Mutational analysis of a nanobody against actin-binding Rho-activating protein

Target, actin-binding Rho-activating protein: MRGKDAHAHIGKEMEELCLVIRNTGKKEQDGQVRITFKQLFDRYVTISNKLVGVLLRARKYGLVDFEGEMLWQGKDDSVVITLFEDKDYPGIS

Starting nanobody, numbered sequentially along the chain: QVQLVESGGGLVQPGGSLRLSCVASGFTVSTYRMNWFRQAPGKEREFVAGVYGASGRTYYADSVKGRFTVSRDDAKNTVYLQMNSLKPEDTGVYYCKRLSTYLTPSLWGQGTQVTVSS

Here is the predicted structure of the unmutated complex.
Amino acid sequence: MRGKDAHAHIGKEMEELCLVIRNTGKKEQDGQVRITFKQLFDRYVTISNKLVGVLLRARKYGLVDFEGEMLWQGKDDSVVITLFEDKDYPGIS
Amino acid sequence: QVQLVESGGGLVQPGGSLRLSCVASGFTVSTYRMNWFRQAPGKEREFVAGVYGASGRTYYADSVKGRFTVSRDDAKNTVYLQMNSLKPEDTGVYYCKRLSTYLTPSLWGQGTQVTVSS
């Protein structure tokens, strides 16, 4: 085994999501980046309409976390999305 | 100052069970992504299981799903790996790893030997 985390292989959409969260969200004291669903959705208006699908997939791979089984615009605007940042393997970790 | 110490390894027959512990010092496990890896002789380390962040979501390699359970006791700052239905191919040194964050590098434990043999 390479000694790397299991999440080294990801798609372009998940890589883009992580970059957007990193660049737009708030870097917090615990070394994680956080952004509300509303803030991320507003940023994604100029990118694509697939945000929720990409978020759900990224959570499945352990790259982000958030509460709830689904995210609905309006209803879930205040839900916080957490990006798990990996210094050794930046982007998707 | 920060460290991870694995324990609970040993010799067990096929079909048996072991519970590994990873005790963390100098940081709080629930704020990190915590993984178990294993390394068989002559092979590279491979991912086994992980428990991540405040939510405690768990993740498993396909080869161990249904047989292994990763968990965390935040009061003891300890990560566990319950290994059931052990097979000879599960033999190896098992390592606990704290994954890196934006602010902190990754951290490996020293490992604990698991040997599954009749």
């Amino acid at each position: 085994m390479r000694g790397k985390d299991a999440h080294a292989h990801i798609g372009k959409e998940m890589e883009e999501l992580c970059l957007v969260i990193r660049n737009t969200g708030k870097k917090e004291q615990d070394g994680q980046v956080r952004i509300t669903f509303k803030q991320l959705f507003d940023r994604y208006v100029t990118i694509s309409n697939k945000l929720v699908g990409v978020l759900l997939r990224a959570r499945k791979y352990g790259l982000v976390d958030f509460e709830g089984e689904m995210l609905w615009q309006g209803k879930d605007d205040s839900v916080v999305i957490t990006l798990f940042e990996d210094k050794d393997y930046p982007g998707i970790s | 100052q920060v460290q991870l110490v694995e324990s609970g390894g040993g010799l067990v027959q096929p079909g048996g069970s072991l519970r590994l512990s990873c005790v963390a010092s100098g940081f709080t496990v629930s704020t990190y992504r915590m993984n178990w890896f294993r390394q068989a002789p002559g092979k590279e380390r491979e991912f086994v299981a992980g428990v991540y962040g405040a939510s405690g979501r768990t993740y498993y390699a396909d080869s161990v799903k249904g047989r292994f359970t990763v968990s965390r006791d935040d009061a003891k700052n300890t990560v566990y790996l319950q290994m059931n239905s052990l097979k000879p191919e599960d033999t190896g040194v098992y390592y606990c790893k704290r994954l890196s964050t934006y602010l902190t590098p990754s951290l490996w434990g020293q490992g604990t030997q698991v040997t599954v043999s009749s």

All structures and binding effects described here are computed, and none has been measured.

1. The mutant R33Y/Y52E/Y59F comes out far behind the starting design in the prediction. Originally, R33 in CDR1 forms a salt bridge with target D86, while in CDR2, Y52 rests against target G62 and F84 and Y59 hydrogen-bonds to the backbone of target R59. Losing a positive charge, an aromatic ring and a hydroxyl could undermine all of these, but the mutant cannot be placed reliably on the target. The starting design remains the current lead.

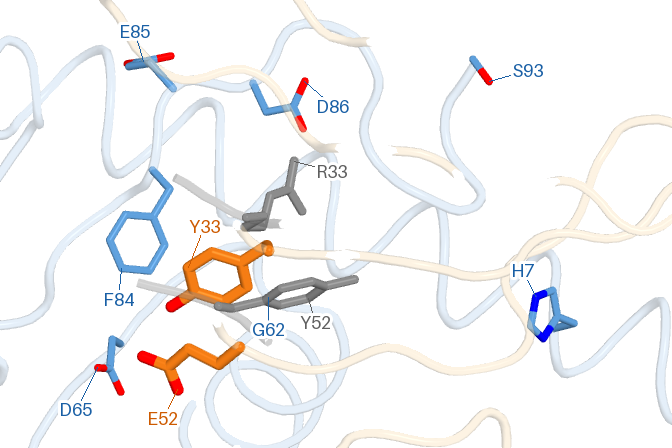
R33Y and Y52E near target G62, F84 and D86, with old side chains in gray, new ones in orange and target residues in blue. Dashes in these pictures mark polar contacts in a single prediction; a bond that most other predictions lack is treated as absent in the text.

2. Together, T31G, T101D and Y102H are predicted to destabilize the complex greatly. In the current lead, the backbone of T31 in CDR1 hydrogen-bonds to target Q32. In CDR3, T101 lies against target G31, and Y102 contacts target K27, G31 and E85. No dependable binding mode emerges, though an aspartate may sit poorly near the target's acidic residues, and histidine may lack tyrosine's reach.

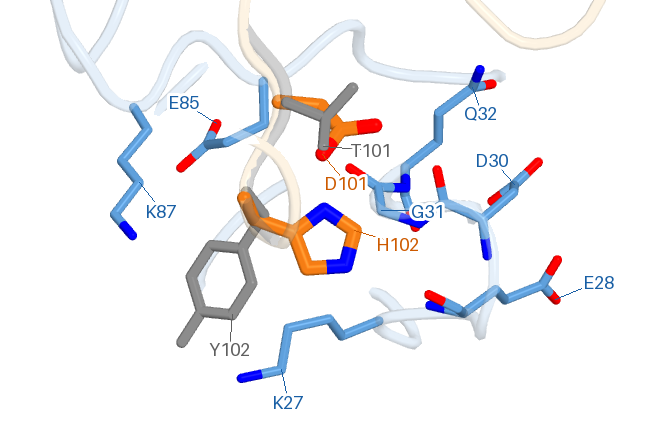
Y102H and T101D, overlaid on the earlier pose, near target K27, G31 and E85.

3. Combining T31D, S100R and T101G leaves the nanobody far behind in the prediction. Its small CDR3 residue S100 hydrogen-bonds to target D86 and the backbone of target K87 and D88. Arginine may be too bulky for this loop, but the mutant's placement is uncertain and the three effects cannot be separated.

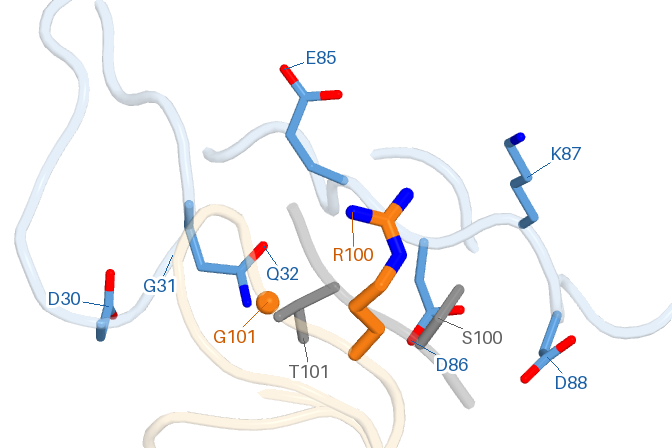
S100R and T101G near target G31, D86, K87 and D88.

4. R57K alone is predicted to destabilize the complex severely. This CDR2 arginine forms a salt bridge with target D65 and lies against target R59 despite their like charges. Lysine keeps the charge yet yields no reliable pose, suggesting that the shape or reach of the flat guanidinium group matters.

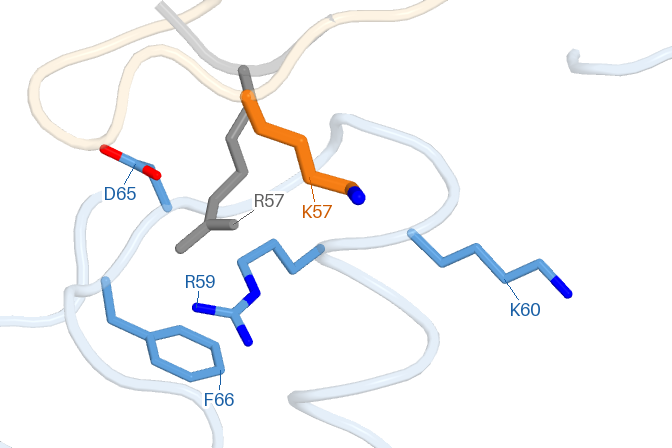
R57K near target R59, D65 and F66.

5. With S55T and T104I, the nanobody comes out far behind in the prediction. S55 in CDR2 hydrogen-bonds to target D65, whereas T104 in CDR3 has no consistent partner. Threonine retains a hydroxyl at position 55, and the mutant's pose is unresolved, so the contacts do not explain the loss.

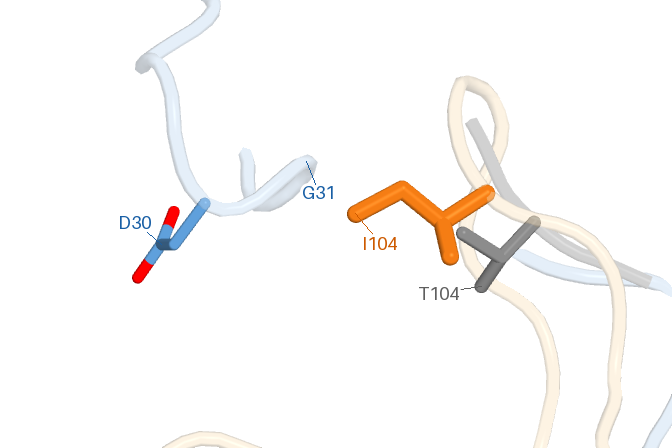
T104I near target D30 and G31.

6. The mutation R57I is predicted to destabilize the complex. Isoleucine removes the like charge beside target R59 but cannot pair with target D65, and no clear binding mode is found. The setback is smaller than with lysine, so charge alone seems not to account for the preference for arginine.

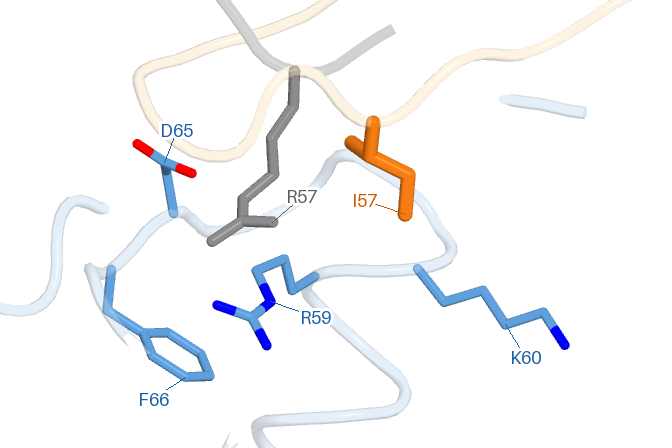
R57I near target R59, D65 and F66.

7. Y59H comes out behind the current lead in the prediction. The binder's tyrosine leans on target G62 while hydrogen-bonding to the backbone of target R59. The shorter histidine probably cannot do both, although its own contacts remain undetermined.

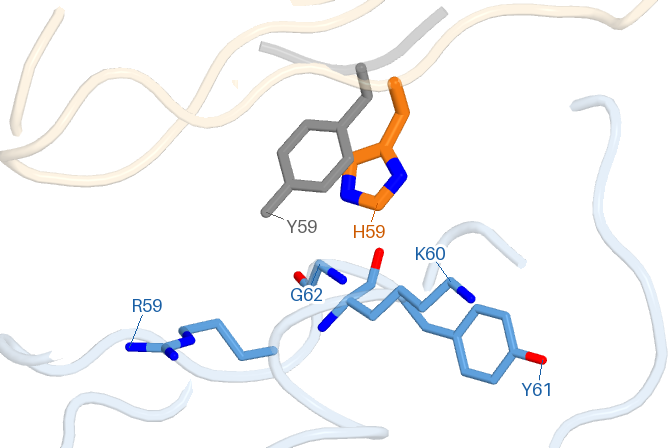
Y59H near target R59, K60 and G62.

8. For R33S with S106Y, the prediction is a large destabilization of the complex. Serine at position 33 gives up the salt bridge to target D86, and tyrosine replaces a small CDR3 hydrogen-bond partner of target D88. Either change could disturb recognition of this acidic loop, but the mutant has no trustworthy pose to distinguish them.

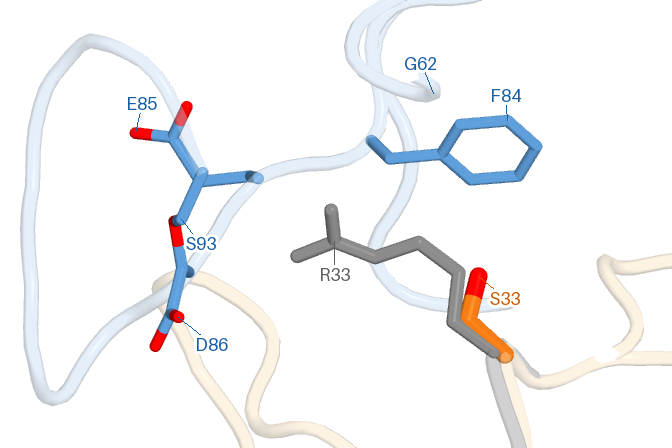
R33S, overlaid on the earlier pose, near target G62, F84 and D86.

9. The pair Y32L and T104I is predicted to stabilize the complex. Neither original residue contacts the target consistently. Now L32 in CDR1 grazes target Q32, I104 rests on target D30, and binder T101 gains a hydrogen bond to that aspartate's backbone. These additions appear to outweigh the lost salt bridge between binder R57 and target D65, though neither mutation can be credited alone. This mutant becomes the current lead.

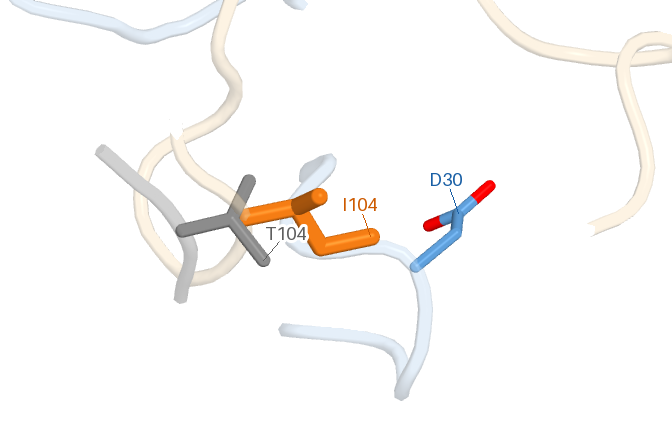
T104I beside target D30.

10. Adding R33Y and R57Y puts the mutant far behind the current lead in the prediction. The binder's R33 pairs with target D86 and lies against target F84, while its R57 lies against target R59. The mutant cannot be positioned with confidence. Tyrosines offer packing surface but no positive charge, which plausibly matters on this acidic face.

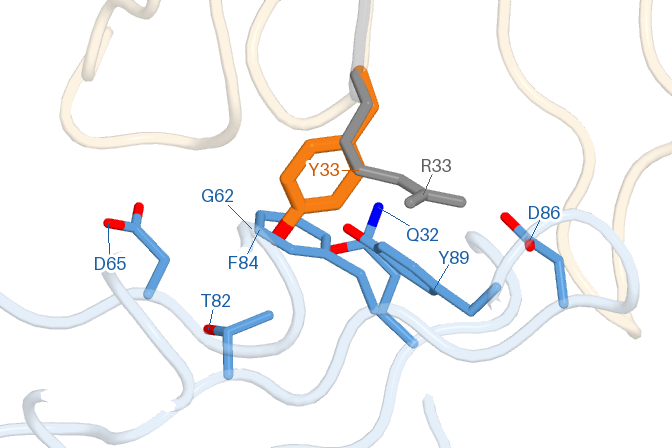
R33Y, overlaid on the earlier pose, near target G62, F84 and D86.

11. The triple mutant R33K/S55T/L99G comes out ahead in the prediction. K33 lies against target F84 and D86, without arginine's salt bridge. T55 keeps a hydrogen bond to target D65 and, with an extra methyl group, now packs against target D65 and E67. In CDR3, L99 only brushes target D86 and D88, so glycine sacrifices little contact. Binder R57 regains its salt bridge to target D65 and bonds to the backbone of target F66, while some CDR3 contacts with target Q29, D30 and E85 lapse. The gain may come from a closer CDR2 fit, and all three mutations enter the current lead.

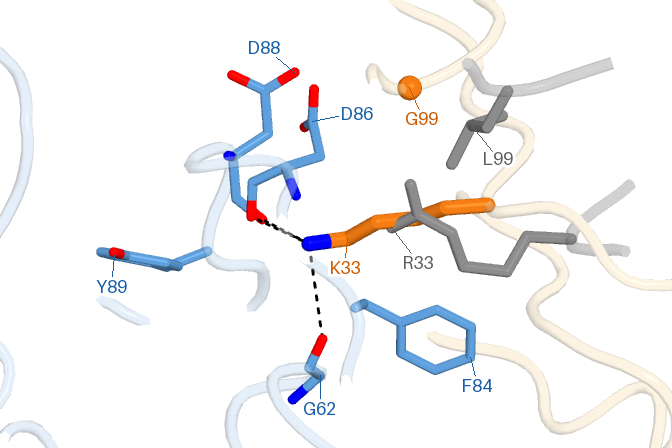
R33K and L99G near target F84, D86 and D88.

12. G99S leaves the predicted stability essentially unchanged. Serine adds packing against target D86 and a hydrogen bond to target D88, but binder R57 loses its bonds to target D65 and F66. These changes may cancel, and the current lead keeps glycine.

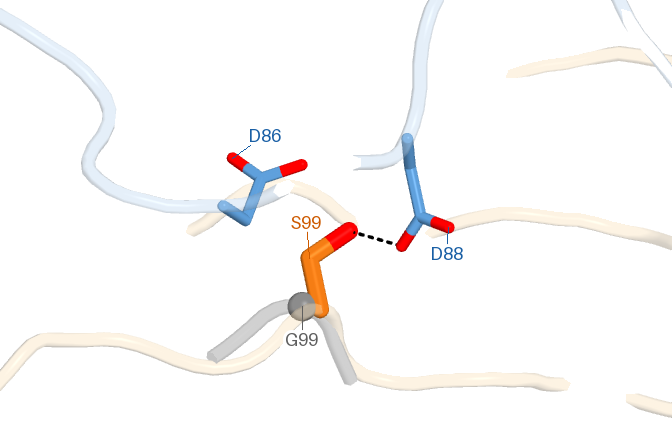
G99S near target D86 and D88.

13. In the prediction, Y102W comes out about level with the current lead. Like tyrosine, tryptophan lies against target K27 and G31. It also reaches target Q32 and trades the backbone hydrogen bond with target G31 for a bond to the backbone of target E28. Either large aromatic ring seems to suit this surface, and tyrosine is retained.

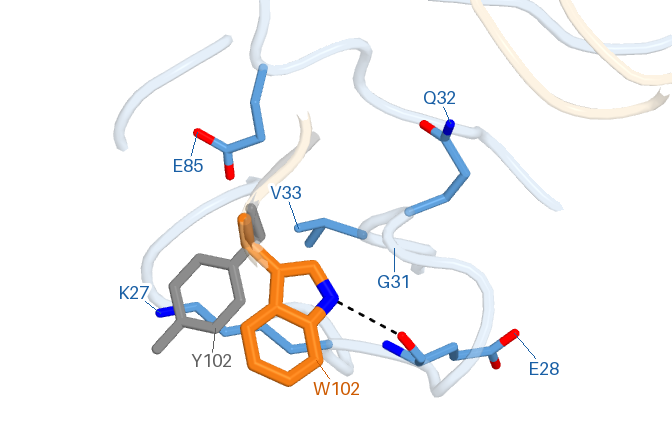
Y102W near target K27, E28, G31 and Q32.

14. The single mutation K97G is predicted to destabilize the complex greatly. K97, at the base of CDR3, forms a salt bridge with target D88, whereas glycine makes no lasting contact. The pose shifts, binder K33 loses its packing against target D86, and binder R57 releases target D65 and F66. The lysine therefore appears to anchor the nanobody, and it is kept.

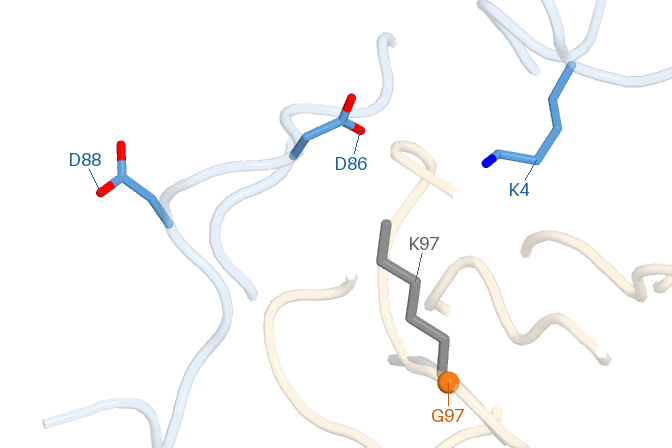
K97G near target D86 and D88.

15. The combination K97Q/G99L/Y102W comes out far behind in the prediction. Neutral glutamine loses the salt bridge to target D88, although L99 packs against target D86 and Y89, and W102 against target K27, G31 and E85. Binder R57 again loses its bonds to target D65 and F66. Since Y102W alone is tolerated and K97G is not, the missing charge is the likeliest cause.

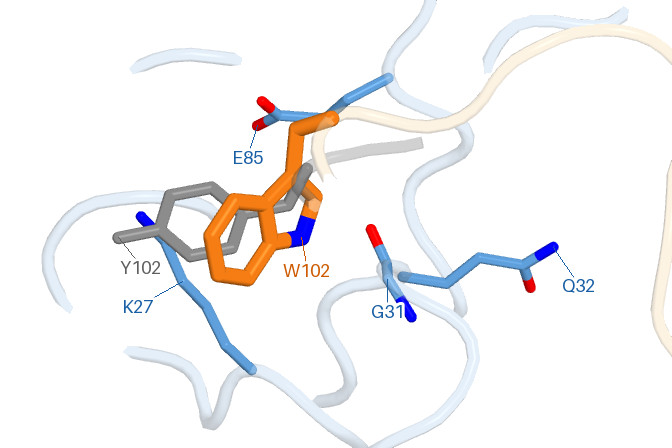
Y102W near target K27, G31 and E85.

16. T31I is predicted to destabilize the complex. The CDR1 threonine lightly touches target D30, Q32, R34 and F84, while isoleucine settles against target D30. The contacts offer no clear explanation, though these largely polar surroundings may prefer a hydroxyl to a larger hydrophobic group. Threonine stays.

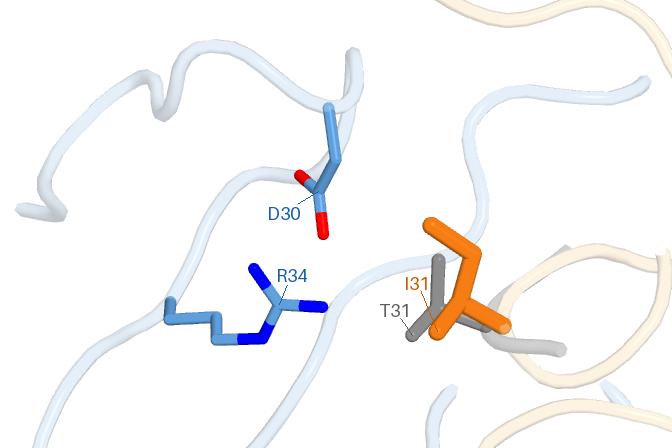
T31I near target D30 and R34.

17. The mutant T101G comes out ahead of the current lead in the prediction. Threonine presses against target G31, whereas glycine only skims target G31 and E85. The nanobody shifts, bringing its L32 onto target D30 and letting the backbones of its A54 and T55 hydrogen-bond to target D65. Binder R57 loses its bonds to target D65 and F66, and binder L103 leaves target G31. Removing the branched side chain may free CDR3 and allow a better overall fit. The mutation is kept.

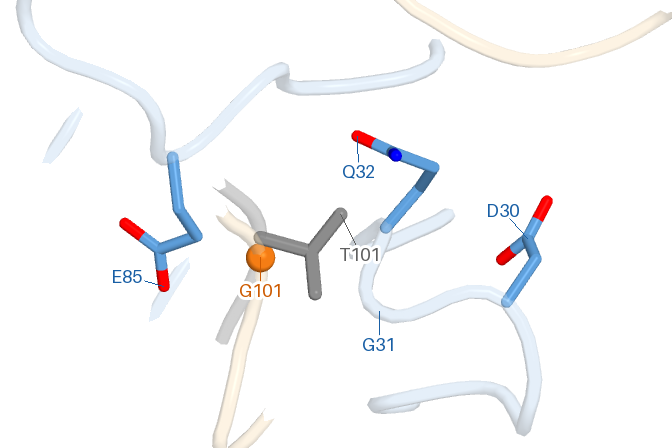
T101G near target D30, G31 and E85.

The best design carries Y32L, R33K, S55T, L99G, T101G and T104I. It comes out far ahead of the starting nanobody in the prediction, with a confidently modelled interface.

Final sequence: QVQLVESGGGLVQPGGSLRLSCVASGFTVSTLKMNWFRQAPGKEREFVAGVYGATGRTYYADSVKGRFTVSRDDAKNTVYLQMNSLKPEDTGVYYCKRGSGYLIPSLWGQGTQVTVSS

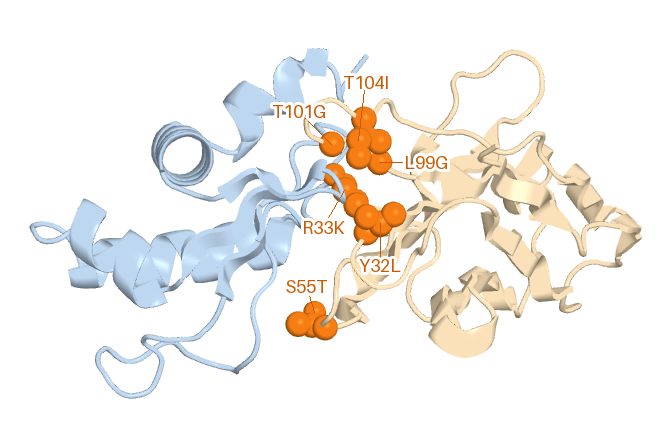
The final complex, with the target in pale blue, the binder in pale orange and side chains that differ from the start as orange spheres.

Against the target's acidic loop at D86 and D88, the predictions favor positive side chains at binder positions 33 and 97, supported by a small hydrogen-bonding residue at 100. Both lysines form salt bridges in the final model, with the clearest evidence for K97. In CDR2, they favor tyrosines at 52 and 59 against target G62 and P90, a hydroxyl at 55 for target D65, and arginine at 57, even though its salt bridge comes and goes.

Beside target K27 to Q32, the predictions favor a large aromatic residue at binder position 102, threonine at 31 and glycine at 101, with L32 and I104 supplying packing. Context matters, since S55T, T104I and T101G each also occur in mutants that fall far behind. The changes to avoid are removing the positive charge at 97 and probably at 33, exchanging R57 for lysine or isoleucine, shortening Y59 to histidine, and placing isoleucine at 31.